The binder covered a long, mostly helical surface of a K-box domain-containing protein from Setaria, where hydrophobic and aromatic side chains lay among acidic and basic ones. Every structure and binding outcome here came from computation, not experiment.

Target sequence: FMFASMISLIVQKTIERYRTYTKDNVSSKTVQQDIEQVKADAEGLAKKLEALEAYKRKLLGEKLEECSIEELHSLEVKLEKSLHCIRGRKTQLLEEQVNKLKEKELTLRKNNEDLREKCKNQPPLQPTPPAGAVITVEDDHPEQNDDAMDVETELYIGLPGMDHRRNKAAAVRSG

The starting minibinder had 79 residues, forming two helices joined by a loop: SEEEKEEEKKKIIKEIMEALEELEKDKEKAMELAEQLEKTDIEKDEEKFVEIIFKLRKTFREMSSLVDKIMELLEKLDQ

Computed backbone of the complex, before any changes:
Amino acid sequence: FMFASMISLIVQKTIERYRTYTKDNVSSKTVQQDIEQVKADAEGLAKKLEALEAYKRKLLGEKLEECSIEELHSLEVKLEKSLHCIRGRKTQLLEEQVNKLKEKELTLRKNNEDLREKCKNQPPLQPTPPAGAVITVEDDHPEQNDDAMDVETELYIGLPGMDHRRNKAAAVRSG
Amino acid sequence: SEEEKEEEKKKIIKEIMEALEELEKDKEKAMELAEQLEKTDIEKDEEKFVEIIFKLRKTFREMSSLVDKIMELLEKLDQ
Repeated sequence: FMFASMISLIVQKTIERYRTYTKDNVSSKTVQQDIEQVKADAEGLAKKLEALEAYKRKLLGEKLEECSIEELHSLEVKLEKSLHCIRGRKTQLLEEQVNKLKEKELTLRKNNEDLREKCKNQPPLQPTPPAGAVITVEDDHPEQNDDAMDVETELYIGLPGMDHRRNKAAAVRSG
Repeated sequence: SEEEKEEEKKKIIKEIMEALEELEKDKEKAMELAEQLEKTDIEKDEEKFVEIIFKLRKTFREMSSLVDKIMELLEKLDQ
């Protein structure tokens, strides 16, 4: 179930990367269809995995009432072995996912720190143009580090009513 | 017969456990493909990006087929 959440997040992020790329280039319809189909496939899979998990929980509760004592014992032995294997694999996969996310987070934090140090040390300017921008979304170029989720959250924390005018001196409510 | 039904149930349970194992392998493959996808610079290598997307779709469809098979087998146990 954590798998479905992780895959959905990665698929959504991939679709946004491809949409940004195709704004600058003409893409083939076949590739565009493949990208949209990945989202549909991931969503369908997530629903099926959830239904399977619900059915497994029901099976444990309801089928045990119907089993003979010998069947319960045999199932218990097989389930314990399979559960041990499943737990081991699930733990490994979760640890790998967490480590990959931690590594990415550390890299992004480092990049942000480096960029912030460069901005502090650069005399010219800023073109923090409000012009425009910022709209808000702030979605500008280093979109790569500005995965829509992370950066937008930071922006909203800073701006309760300010407005997205990037008149920093005045409002500073925007980040 | 009753004995034949019990043997069929044991066979069905074995098939379910095997399909669950295959499903976990496919989850691992999908996460590896997702990692490769994040590392791929689409501007430098669009062909590789699309190839990974194709492999990921194939893995998702295999997983969906496995889940369908498991659900059918679970319904047989319910009979």

Each variant was compared with the best design so far, called the parent sequence. Changes always refer to the binder.

The first variant was L20→E/A34→G/T40→I. In helix 1, L20 had no steady partner and A34 touched target I10, while loop residue T40 made a backbone hydrogen bond to target R17. Computed binding went up, and this became the parent sequence. G34 only grazed I10 and I40 kept the bond, but E20 formed a salt bridge with target K56, a plausible source of the gain.

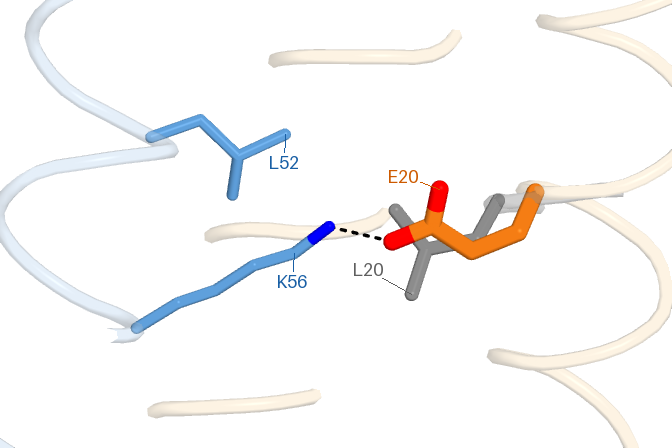
L20→E beside target L52 and K56, with the old side chain gray, the new one orange and target residues blue. Each close-up shows one of several predicted models, with close polar atoms joined by dashes; some don't hold up in repeat predictions, and the text doesn't count them.

E20→I/L37→K/D78→E altered that bridging glutamate, a leucine backbone-bonded to target R17, and a helix 2 aspartate against target L59. Predicted affinity decreased sharply. The binder could not be placed reliably, so no contacts explained the loss.

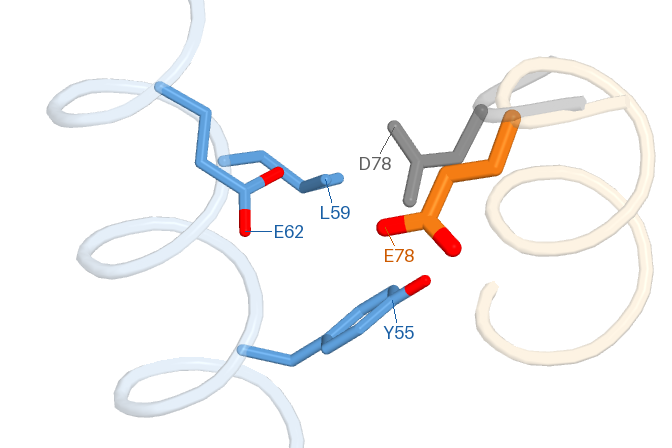
D78→E, overlaid on the parent's pose, near target Y55, L59 and E62.

In E20→R/M31→Y/F49→M, the old residues had met target K56, the F3/M6/I10 patch, and T14 and Y18, respectively. The modelled interaction got weaker. Y31 hydrogen-bonded to the F3 backbone but left I10, M49 traded T14 for target I35, and R20 lost the bridge, as expected of a positive charge near lysine.

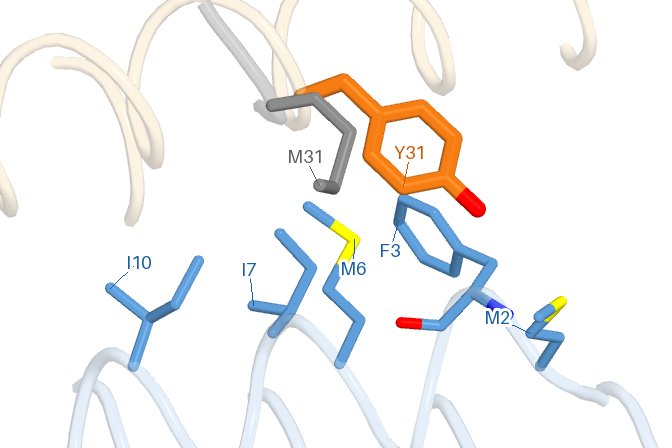
M31→Y among target F3, M6, I7 and I10.

K27→M/L37→Y/I42→V changed a lysine on target F3, the leucine bonded to target R17, and a loop isoleucine against R17 and Y21. It was computed to be unfavorable. M27 and Y37 gained contacts, but binder A30 and M31 left F3 and binder E46 stopped packing against Y21, perhaps outweighing those gains.

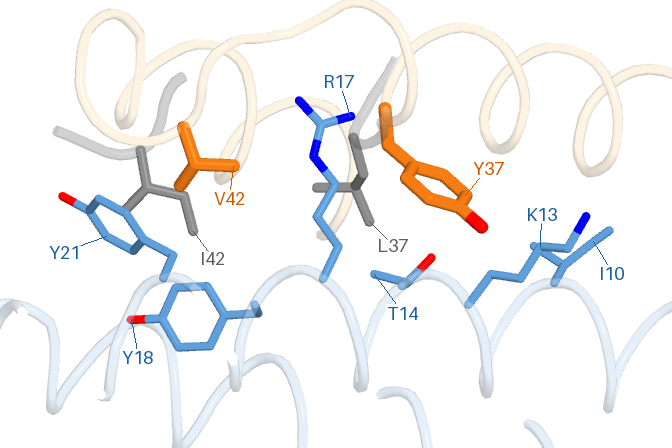
L37→Y/I42→V near target T14, R17 and Y21.

Next came R57→K/D78→E. In helix 2, R57 had bridged target D34 and D41, while D78 lay against target L59, near E62. Computed binding stayed about level, and the parent sequence was kept. K57 retained the D34 bridge, suggesting that lysine could stand in, and E78 still faced a like charge.

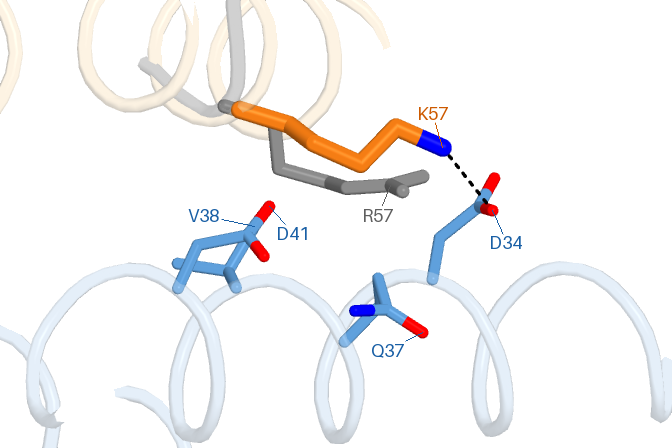
R57→K with target D34, Q37, V38 and D41.

I42→Q/R57→Q/M71→L replaced the same loop isoleucine and bridging arginine, plus a methionine on target L52 and Y55. Predicted affinity decreased. L71 kept both partners, but binder Q42 and E46 lost target Y21, and neutral Q57 offered target D41 only a hydrogen bond. Either loss could have mattered.

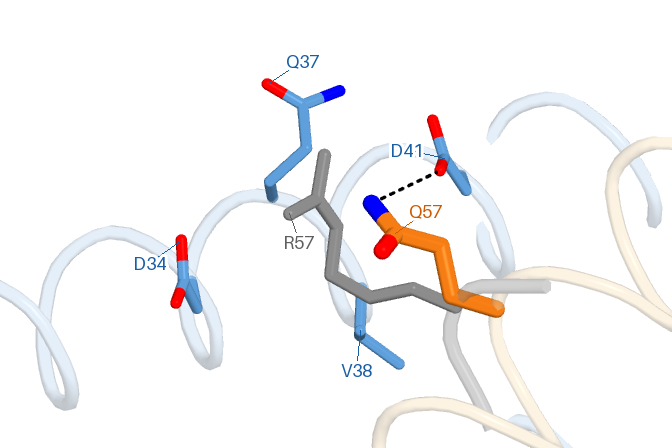
R57→Q facing target D34, Q37, V38 and D41.

V50→A/F54→K/F60→L lay along helix 2. V50 had touched target V31, F54 had no lasting contact, and F60 reached target I7, V11, D41, A42 and L45. The modelled interaction got stronger, and all three changes were carried forward. A50 and L60 touched less, but K54 lay against target D34, binder F49 and L56 reached target V31 and V38, and binder S64 hydrogen-bonded to target K48. Smaller side chains may have let the helix settle, with lysine suiting the acidic neighborhood.

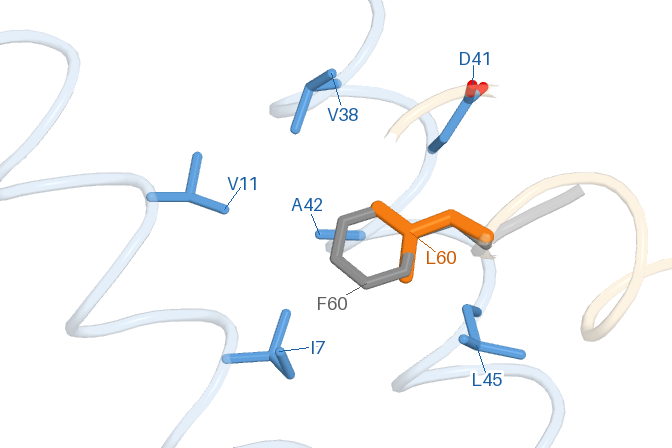
F60→L among target I7, V11, D41, A42 and L45.

Before F49→Y/I53→V/K54→P, F49 sat among target T14, Y18, V31 and I35, I53 met target D34 and I35, and K54 met D34. Computed binding went down. Y49 hydrogen-bonded to target R17 but left V31, V53 kept its partners, and P54 lost D34. Proline, lacking a backbone NH, may also have strained the helix.

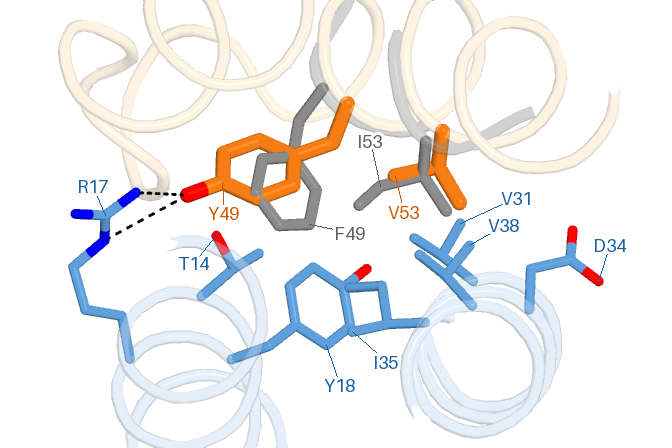
F49→Y/I53→V near target R17, Y18, V31, D34 and I35.

K27→F/R61→K/I70→L involved residues on target F3, D41 and L52, respectively. The combination was expected to hurt. L70 kept its contact, but K61 lost arginine's salt bridge. F27 spread across target F3, M6 and I7, apparently crowding binder A30, M31 and M63 off F3.

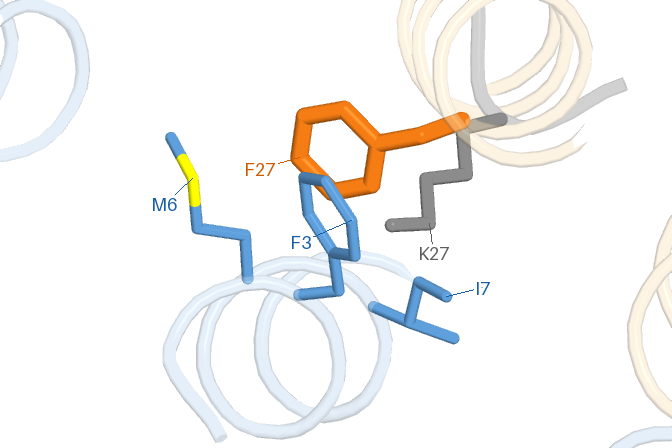
K27→F beside target F3, M6 and I7.

K27→A/K54→R/S64→D replaced the lysines on target F3 and D34 and the serine bonded to target K48. Predicted affinity decreased. A27 still touched F3, while R54 only brushed D34. D64 bridged to K48, but binder D68 stopped packing there, so the two acids may have competed for one lysine.

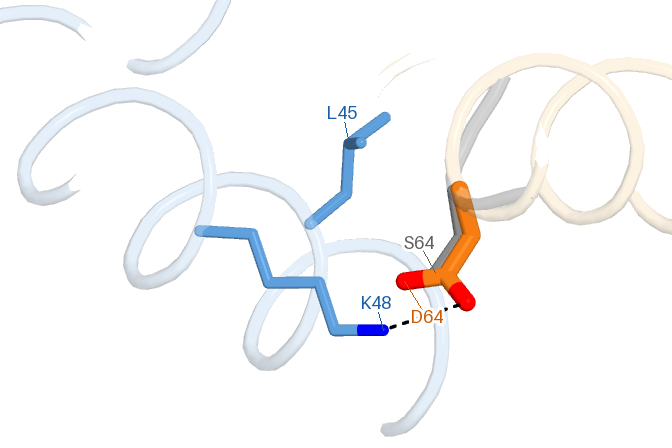
S64→D beside target L45 and K48.

In E38→Q/I53→A/R57→L, E38 had skimmed target I10 and R17, I53 had covered target D34 and I35, and R57 had bridged D34. The modelled interaction weakened. Q38 gained contact with I10 and R17, probably too little to offset the packing lost with alanine and the charge pair lost with leucine.

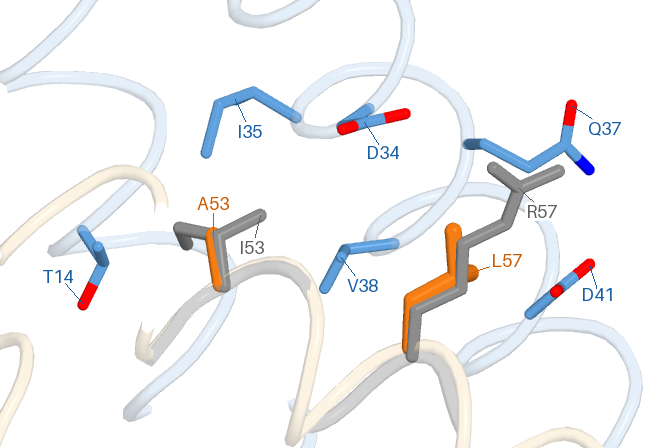
I53→A/R57→L facing target D34, I35, V38 and D41.

I42→S/D68→E changed the loop residue on target R17 and Y21 and the aspartate paired with target K48. Computed binding fell. E68 kept the bridge, though binder S64 lost its bond to K48. S42 touched only target Y18 and binder E46 no longer packed against Y21, suggesting that the loop needed isoleucine's bulk.

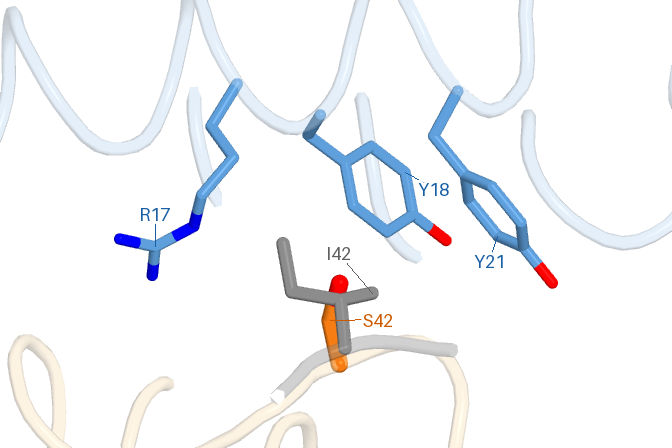
I42→S near target R17, Y18 and Y21.

K27→E/A30→R/E38→L altered two residues on target F3 and the glutamate skimming target I10 and R17. It was computed to be unfavorable. L38 met target K13 and made a backbone hydrogen bond to R17, and R30 reached target I7, but binder M31 left F3. The new charges may have suited that hydrophobic patch poorly.

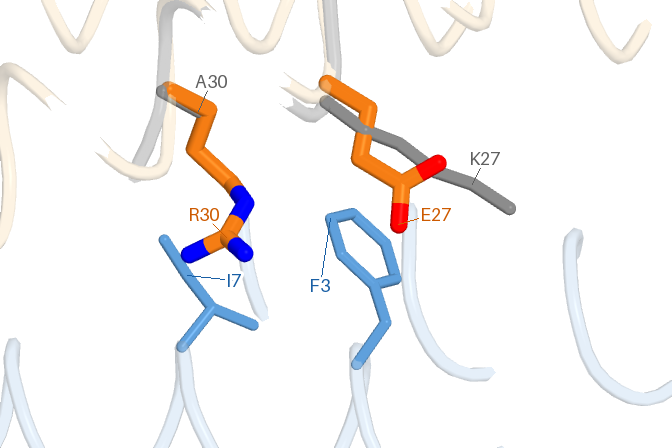
K27→E/A30→R by target F3 and I7, with the old binder overlaid on the new pose.

E38→L/E75→K changed the same loosely engaged glutamate and another resting on target Y55. Predicted affinity increased, and both changes entered the parent sequence. L38 lay against target I10 and K13 with a backbone hydrogen bond to R17, K75 stayed on Y55, and binder M71 reached target A51. Leucine's nonpolar packing plausibly helped, although neither change was tested alone.

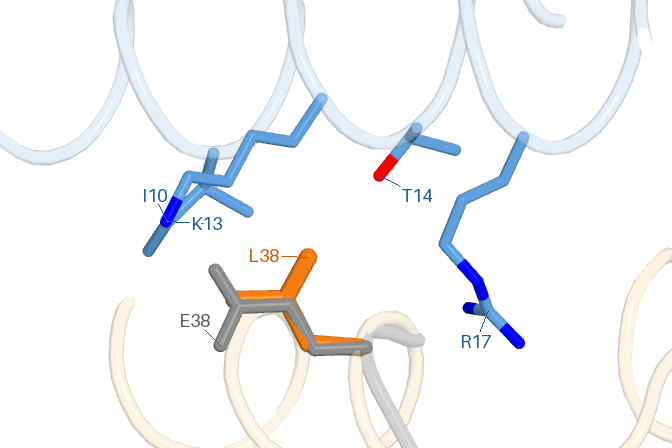
E38→L by target I10, K13 and R17, with the old binder overlaid on the new pose.

E24→Q/K27→Y replaced a glutamate without a regular partner and the lysine on target F3. The pair was expected to hurt. Y27 added target I7, but binder A30 and M31 lost F3, again suggesting crowding.

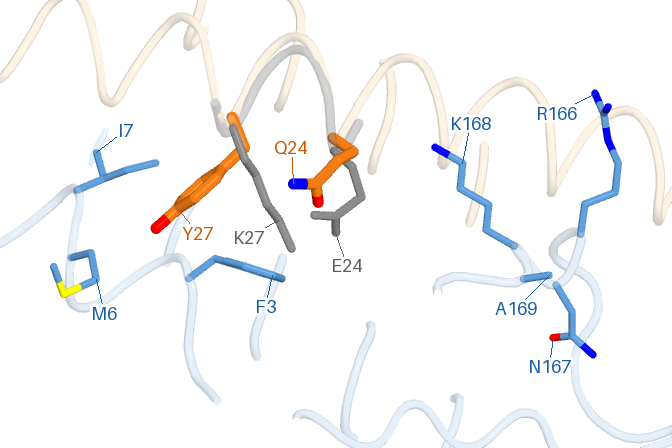
E24→Q/K27→Y near target F3, I7 and R166.

In K39→E/D78→E, K39 had grazed target R17 and D78 had rested on target L59. Predicted affinity was essentially unchanged, so neither was kept. E39 remained peripheral, and E78 hydrogen-bonded to target Y55 but stayed near E62, where repulsion may have limited any benefit.

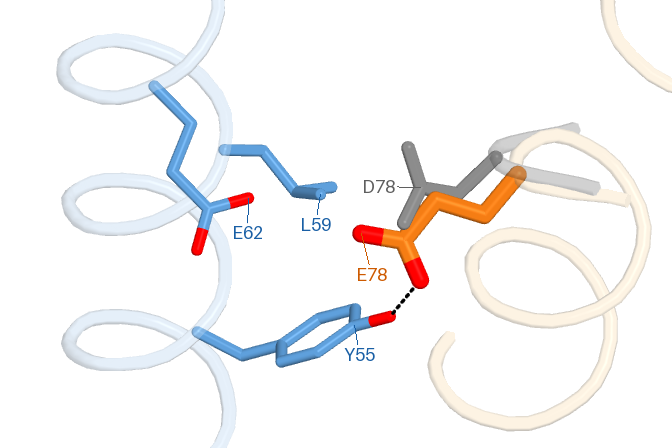
D78→E beside target Y55, L59 and E62.

M31→K/F49→Y/A50→I changed the methionine spanning target F3, M6, I7 and I10, the phenylalanine among target T14, Y18, V31 and I35, and an alanine just reaching V31. Computed binding went down steeply. I50 packed against V31 and Y49 bonded to the T14 backbone, but Y49 lost V31 and I35, and K31 kept only M6. Polar groups probably disrupted both hydrophobic clusters.

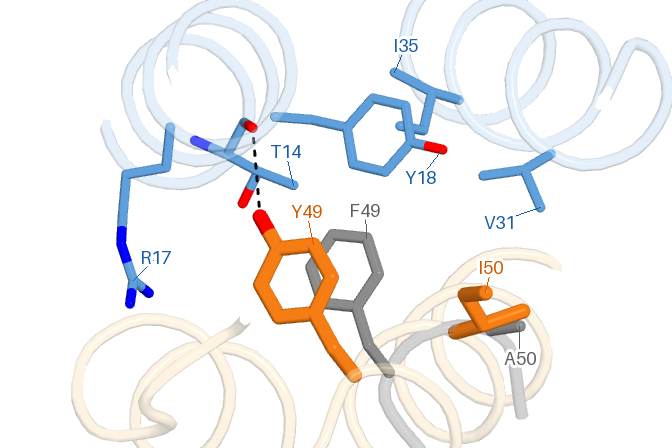
F49→Y/A50→I among target T14, Y18, V31 and I35.

The best design carried L20→E/A34→G/E38→L/T40→I/V50→A/F54→K/F60→L/E75→K, with a confidently modelled interface and far better predicted binding than the start.

Final sequence: SEEEKEEEKKKIIKEIMEAEEELEKDKEKAMELGEQLLKIDIEKDEEKFAEIIKKLRKTLREMSSLVDKIMELLKKLDQ

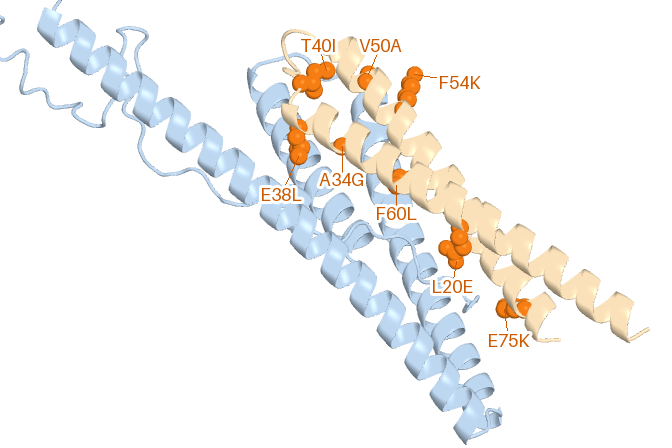
The final complex, with the target pale blue, the binder pale orange and side chains that differ from the start as orange spheres.

The predictions favored nonpolar binder side chains at M31 for the target's F3 patch, L38 for target I10, I42 for target R17 and Y21, and F49 and I53 around target I35. Binder V67, I70, M71 and L74 continued that strip over target L52 and Y55. Complementary charges lay alongside: acids at binder 20 and 68 for target K56 and K48, and bases at binder 54, 57 and 61 for target D34 and D41. Smaller residues were accommodated at binder 34, 50 and 60.

On the binder, the models disfavored aromatics at 27, lysine at 31, tyrosine at 49, proline at 54, neutral residues at 57 and the replacements tried for I42. Because changes always came in groups, these preferences remained inferences. Overall, the predictions favored preserving hydrophobic clusters and charge pairs over adding a contact that displaced its neighbors.